# Refining a nanobody against a Myb/SANT-like protein

The target is a Myb/SANT-like domain-containing protein from Rosoideae.

Target sequence: MLLSLTFSLFVLVIMEARKRIDKKQKGLTQGDDGGKYLQWNLEMDRSLADILRSEIKSGRKSDGGWKTTAFTSAALKMSAKYNIIVLKDNVKNHLKGWKKTYTAVADI

Starting nanobody, numbered sequentially along the chain: QVQLVESGGGSVQAGGSLRLSCAASGYTTDNYLIAWFRQAPGKGDERVAVILRSDGITNYADSVKGRFTISQDNAKNTVYLQMNSLKPEDTALYYCASYDYSPDSDVIRNWGQGTQVTVSS

Backbone model:
């Protein structure tokens, strides 16, 4: 999963699965300043995917996984984009959920 | 060592304009956000605008969209809040805050002391 194309295919699977599973989630439901109360909706997922695709092009992902600088960069950009405070651990934990979803779908 | 110093507050009639400045010093990177907050009587703090110093990404609270503009200068030492079409409801202590993101630690938050804005009817 080093190439931007491989990540793009992974994201397509995630977005399709989220459409079918989480259709009840309607919008931003704040946690206060991030933490485990941050709720993600489909639009936020698209934004995060775009940001992370850009981080891959910048070399902040390898076979061993994401560099922490990628989570920091994504958290900053998401925070500005939505006028909320997103922490790097919010990003990291959300990607962990994406990986779980992908594994479940990929196991057919 | 990070410092945030606000200026530009004052009194103005409704419909008027003010420009606040937030001078930021002591930062070693531009990998941080600057936000403007306000604290009005009878209300909690409201984050009215935010800018990402590195990319210039901005956003606003709904209460100020179309009237307030956050920006930064070419040197990126100073963040501005241009406030137009001011209303008495905009009366508040305005302060800037920074959110300095480090890969190795939690977000470091800093606050300025604030500058008073008073809007008369």
């Amino acid at each position: 999963m080093l190439l931007s194309l491989t990540f793009s295919l992974f994201v397509l699977v995630i977005m399709e699965a989220r459409k079918r599973i989480d259709k009840k989630q309607k919008g931003l439901t704040q946690g206060d300043d991030g933490g485990k109360y941050l709720q993600w909706n489909l639009e936020m997922d698209r934004s995060l995917a775009d940001i992370l695709r850009s981080e891959i092009k910048s070399g902040r992902k390898s076979d061993g996984g994401w560099k922490t600088t990628a989570f920091t960069s994504a958290a900053l950009k998401m925070s500005a984009k939505y006028n909320i405070i997103v922490l790097k651990d919010n990003v990291k934990n959300h990607l962990k959920g994406w990986k779980k979803t992908y594994t479940a779908v990929a196991d057919i | 060592q990070v410092q945030l110093v606000e200026s530009g507050g004052g009194s103005v009639q409704a419909g008027g304009s003010l420009r606040l400045s937030c001078a930021a010093s002591g930062y070693t990177t531009d990998n941080y956000l600057i936000a403007w907050f306000r604290q009005a009587p009878g209300k909690g703090d409201e984050r009215v605008a935010v800018i990402l110093r590195s990319d210039g990404i901005t956003n606003y609270a709904d209460s100020v969209k179309g009237r307030f503009t956050i920006s930064q200068d070419n040197a990126k030492n100073t963040v501005y809040l241009q406030m137009n079409s001011l209303k008495p409801e905009d009366t508040a202590l305005y302060y800037c805050a920074s959110y300095d993101y480090s890969p190795d630690s939690d977000v470091i938050r800093n606050w300025g002391q604030g500058t008073q804005v008073t809007v008369s009817s």

All structures and changes in binding described here are computational predictions, not measurements.

## CDR3, the target's helix and K88

The first candidate carries S105D in CDR3, where the serine forms a backbone hydrogen bond with target K88. It is predicted to bind worse than the starting design, which remains the template, the best design so far. An aspartate beside a lysine looks attractive, but the complex cannot be modelled reliably, so the loss has no clear structural explanation.

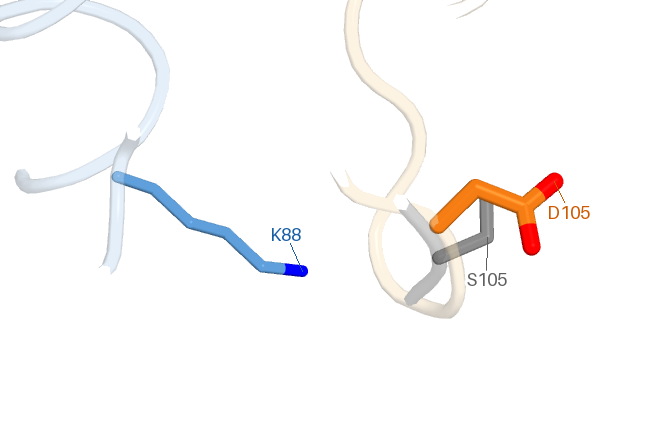
S105D beside target K88, with the old side chain in gray, the new one in orange and the target in blue. These views use one predicted model apiece and draw its polar contacts as dashes; the text follows the consensus of the predictions, so the two can differ.

Next comes Y101G/P103L. Binder Y101 lies against T72, A75 and L76 on a target helix and hydrogen-bonds to S79 and the backbone of V86. Binder P103 touches target T68 and T69 and makes a backbone hydrogen bond with K88. The candidate is a poorer predicted binder, with no dependable placement on the target. Losing the aromatic ring or the proline's rigidity could be responsible.

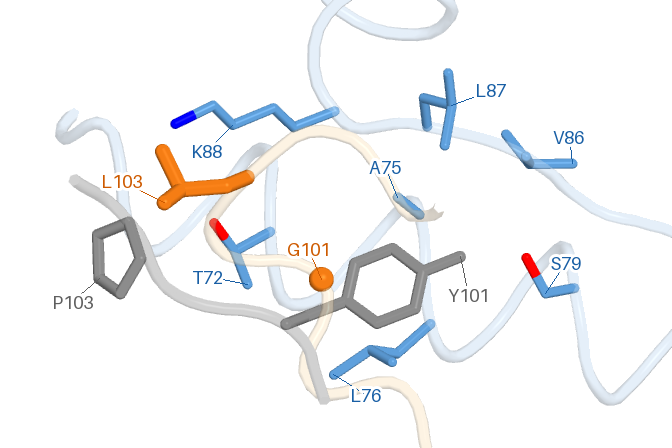
Y101G/P103L near target T72, A75, L76, S79 and K88.

Y101E changes only that tyrosine, with its helix contacts and hydrogen bonds. This candidate is predicted to bind worse. Its pose is uncertain, but a charged glutamate is probably a poor substitute for a broad ring on this largely nonpolar patch.

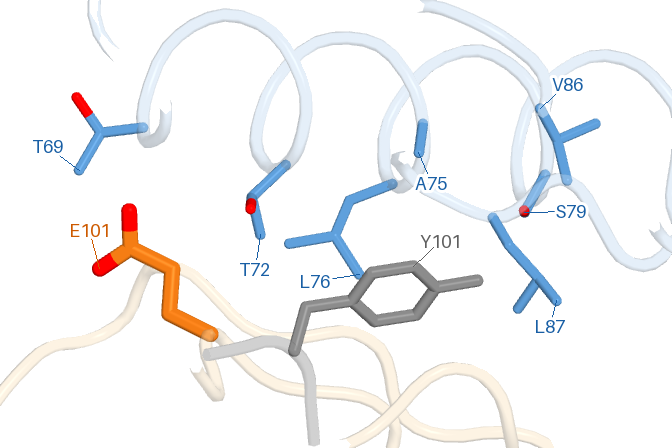
Y101E among target T72, A75, L76, S79 and V86.

S102P/S105D replaces two CDR3 serines, each with a backbone hydrogen bond to target K88. The result is a poorer predicted binder with no settled pose. Proline restricts the backbone and lacks an amide hydrogen, but it need not be the cause, since S105D is unfavorable alone.

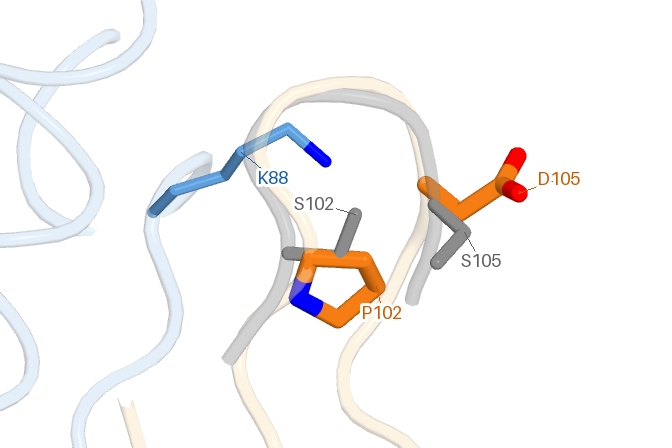
S102P/S105D near target K88.

## CDR2 and the neighboring CDR3 contacts

In V50S/Y101F, a CDR2 valine touching target A80 and N83 becomes serine, and the tyrosine on the helix loses the hydroxyl it can use for hydrogen bonding. The pair is predicted to bind worse and gives no trustworthy complex. Lost nonpolar contact and lost hydrogen bonding are both plausible causes.

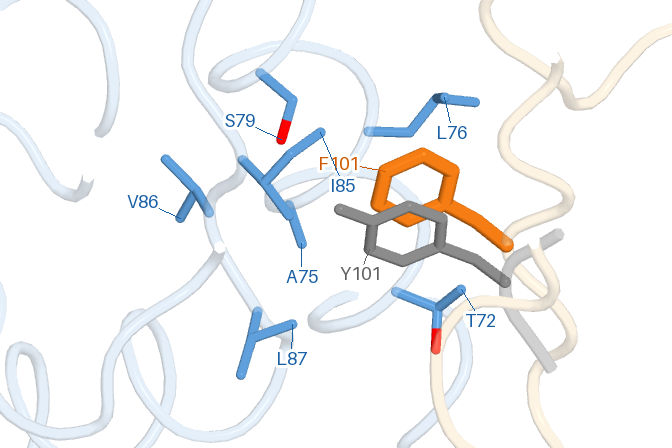
Y101F with target T72, A75, L76, S79 and V86.

V50S/S102Y replaces the same valine and puts a bulky ring on the residue whose backbone bonds to target K88. This too is a poorer predicted binder, and its placement is unresolved. Position 50 may need a nonpolar side chain, although V50S is never tested alone.

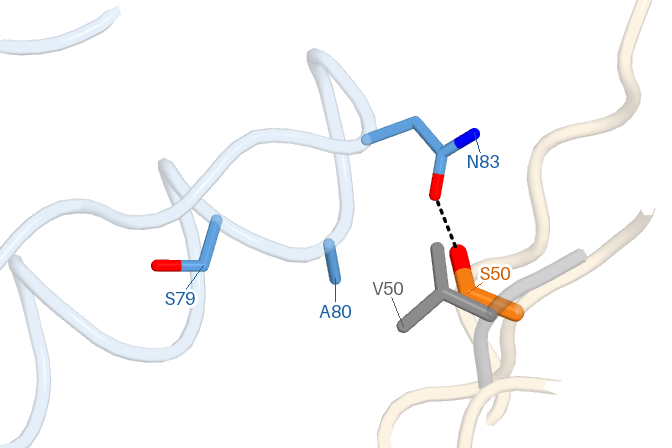
V50S near target S79, A80 and N83.

L52M/Y99D alters a CDR2 leucine resting on target L76 and K77 and a CDR3 tyrosine resting on target I85. The candidate is predicted to bind worse. With no reliable pose the cause stays open, though a charge beside isoleucine is a harsher change than methionine for leucine.

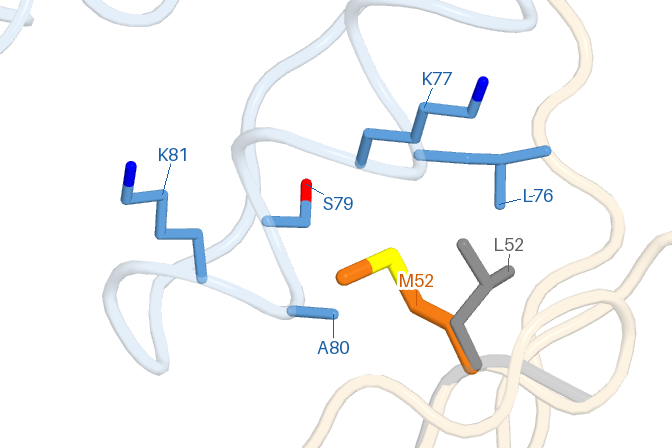
L52M near target L76, K77 and A80, with the variant laid onto the earlier design's pose.

T58S/S105D combines a change to a CDR2 threonine that only grazes target A80 with the replacement of the serine bonded to target K88. It is predicted to bind better and becomes the template. D105 touches K88 and forms a salt bridge with it, despite the nearby negative charge of target D89, and binder I57 gains contact with target K81. Meanwhile binder Y101 loses its hydrogen bond to target S79, and P103 leaves target T68 and T69.

The salt bridge may help, but S105D alone is unfavorable, so T58S makes the difference in this background. Since S58 still only grazes A80, the contacts do not explain how.

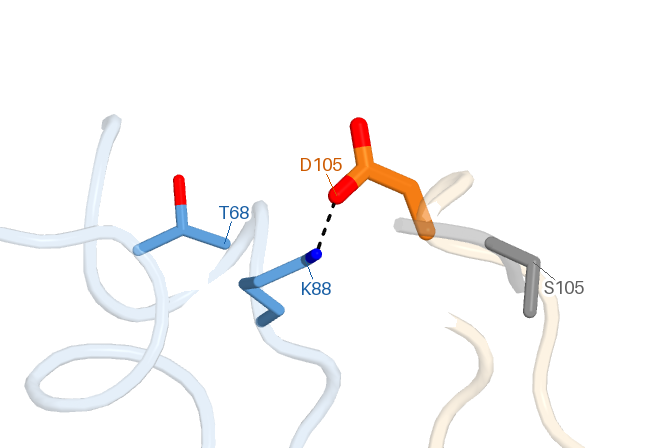
S105D with target T68 and K88.

## The target's loop around I85 and L87

V107F enlarges a CDR3 valine that, in the new template, hardly reaches target L87. This is a better predicted binder, and it takes over as the template. F107 rests against L87, although binder Y101 gives up its contact with target A75 and its hydrogen bond to the V86 backbone. The larger ring probably covers hydrophobic surface that valine leaves exposed.

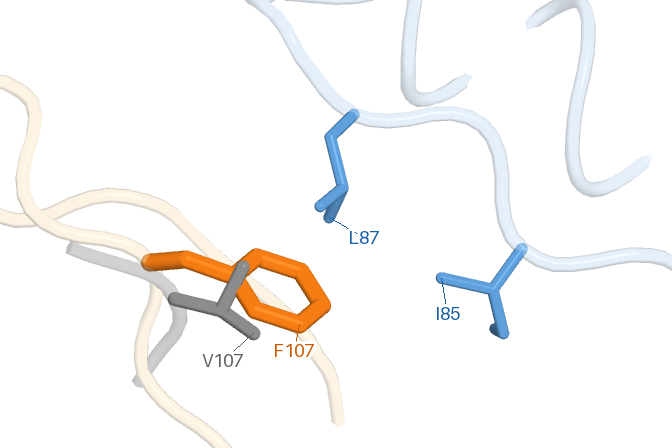
V107F beside target I85 and L87.

L33F/S58L/Y99N touches all three CDRs. Binder L33 sits against target L76 and A80, S58 skims target A80, and Y99 lies on target I85. The candidate is predicted to bind far worse and cannot be placed with confidence. Crowding at 33, a larger residue at 58 and loss of the ring at 99 could each contribute.

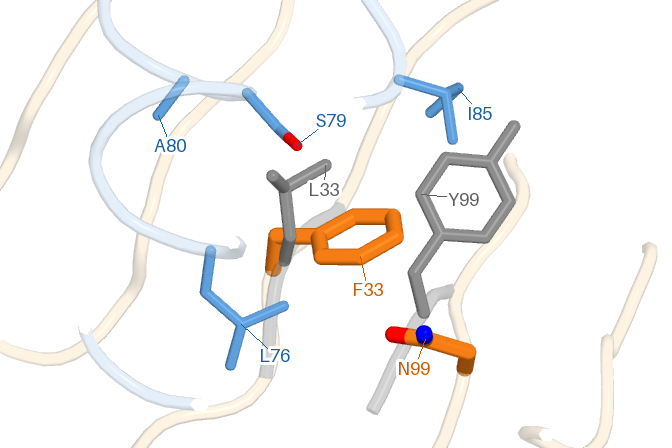
L33F/Y99N near target L76, A80 and I85, with the variant laid onto the earlier design's pose.

## Polar positions around the rim

D55E/D105G lengthens a CDR2 aspartate that now makes only marginal contact with target K77, and removes the side chain at 105, now touching target T68 and K88. It is predicted to bind about as well as the template, which stays. E55 reaches K77, and G105 makes a backbone hydrogen bond with K88. Either both replacements matter little, or a gain at one offsets a loss at the other.

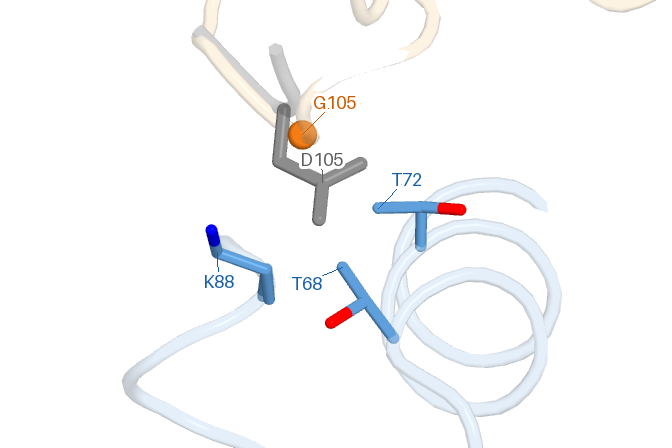
D105G near target T68, T72 and K88.

T29N/D100R changes a CDR1 residue and a CDR3 residue, neither in steady contact with the target. The candidate is predicted to bind better, and both replacements enter the template. The new side chains make no steady contact either, so any effect is probably indirect, perhaps through loop shape or overall charge.

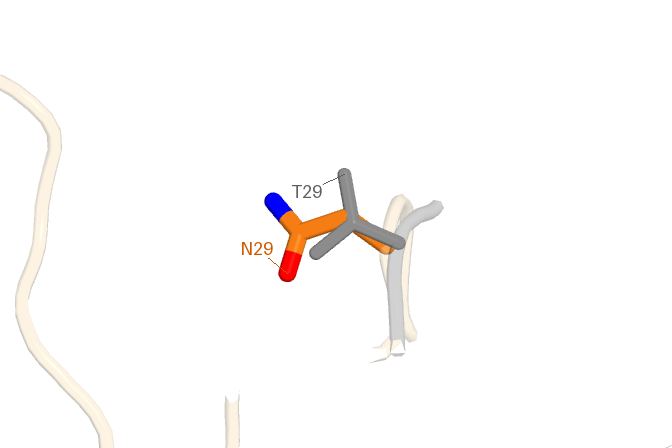
T29N, with the old binder laid onto the new pose and no target residue close enough to draw.

## Aromatic and charged contacts across the CDRs

Y101F/D105K acts on two CDR3 contacts. In this template Y101 touches target T72, L76 and K88 and hydrogen-bonds to the K88 backbone, while D105 touches target T68 and K88. The candidate is a much poorer predicted binder, and its pose shifts. F101 lies against target T72, A75, L76 and L87 without the hydrogen bond, and K105 scarcely meets K88. Framework R47 also loses a backbone hydrogen bond to target N83 and its contact with I85. The missing hydroxyl and repulsion between the two lysines are both reasonable suspects.

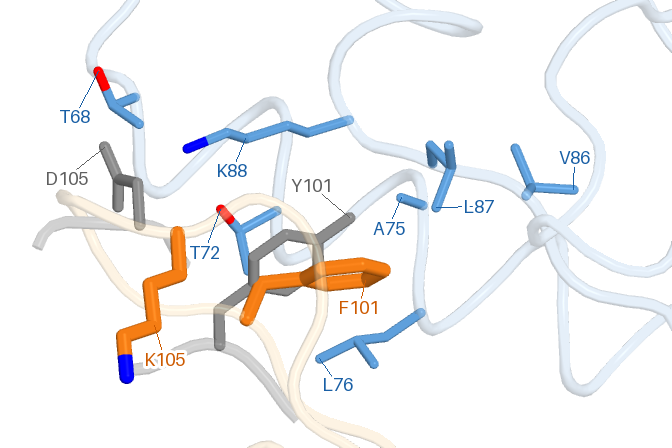
Y101F/D105K with target T68, T72, A75, L76, L87 and K88.

Y99E/R109H replaces a tyrosine that touches target I85 and hydrogen-bonds to target D32, along with a CDR3 arginine that forms a salt bridge with target D33. It is predicted to bind far worse, and no convincing complex emerges. Glutamate could repel those aspartates and suits I85 poorly, while a mostly neutral histidine is unlikely to keep the salt bridge.

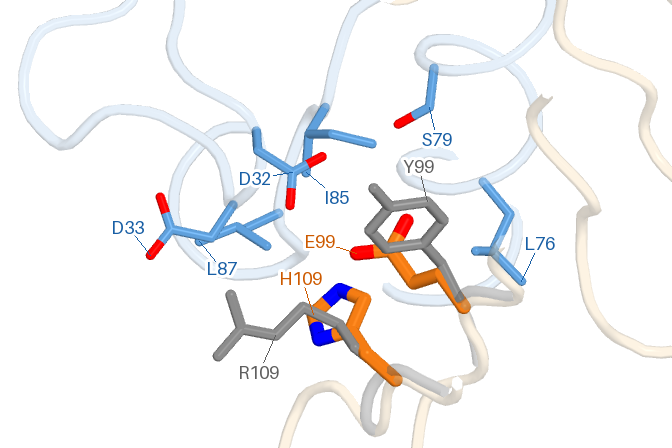
Y99E/R109H near target D32, D33 and I85, with the variant laid onto the earlier design's pose.

L33I/R100D/F107V changes the leucine on target L76 and A80 and restores two starting residues. Binder R100 has no steady contact, while F107 covers target I85 and L87. This is a poorer predicted binder. I33 keeps the leucine's contacts and adds target S79, D100 brushes target L76, and V107 only skims I85 and L87. Binder Y101 regains target A75 and its hydrogen bonds to S79 and V86, but loses T72 and the bond to K88. Binder R47 loses target I85. Shrinking residue 107 probably contributes, given that V107F is favorable alone.

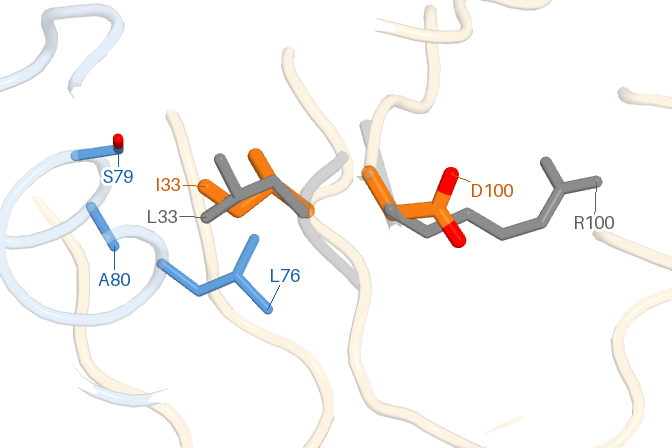
L33I/R100D near target L76, S79 and A80.

D55E/S102T/I108K lengthens the aspartate at the edge of target K77 and changes two CDR3 residues that have no steady contact in this template. The candidate is predicted to bind better and becomes the template. E55 lies against K77 and forms a salt bridge with it, T102 and K108 make no steady contact, and binder D105 loses contact with target K88. Glutamate's extra reach is a plausible reason, but D55E is never isolated and brings no net gain alongside D105G.

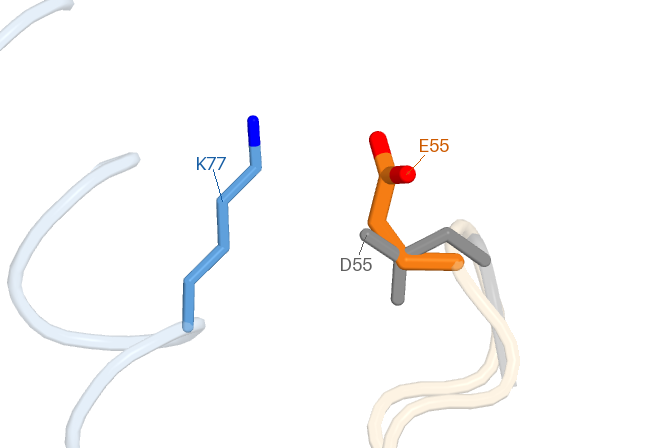
D55E beside target K77.

## What this target wants from a binder

The best design carries T29N/D55E/T58S/D100R/S102T/S105D/V107F/I108K. It is predicted to bind far better than the starting nanobody, and its interface is modelled with confidence.

Final sequence: QVQLVESGGGSVQAGGSLRLSCAASGYTNDNYLIAWFRQAPGKGDERVAVILRSEGISNYADSVKGRFTISQDNAKNTVYLQMNSLKPEDTALYYCASYRYTPDDDFKRNWGQGTQVTVSS

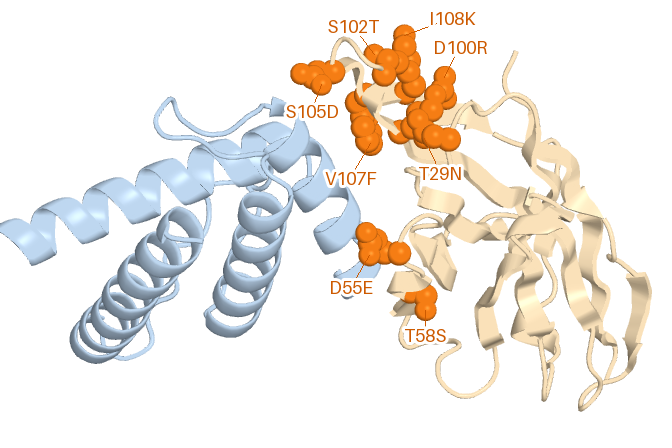
The final complex, with the target in pale blue, the binder in pale orange and side chains that differ from the start as orange spheres.

The predictions favor nonpolar cover for the target's helix around L76, K77 and A80, supplied by binder L33, V50, L52 and I57. Binder R47 and N59 add hydrogen bonds to target N83 and the K81 backbone, respectively.

In CDR3 they favor aromatic side chains: Y99 on target I85, F107 on I85 and L87, and Y101 on T72 and L76 with a hydrogen bond to the K88 backbone. Single replacements support the rings at 101 and 107, while the evidence at 99 comes only from combinations.

At the rim, glutamate at 55 suits target K77. Position 105 depends on context: aspartate is retained, but without its salt bridge to target K88, and glycine is tolerated alongside E55.

The predictions argue against replacing Y99 or Y101 with small or acidic residues, or shrinking F107. Less directly, they discourage serine at 50, lysine at 105 and giving up R109. Some gains involve positions with little or no target contact, so contacts alone are an incomplete guide.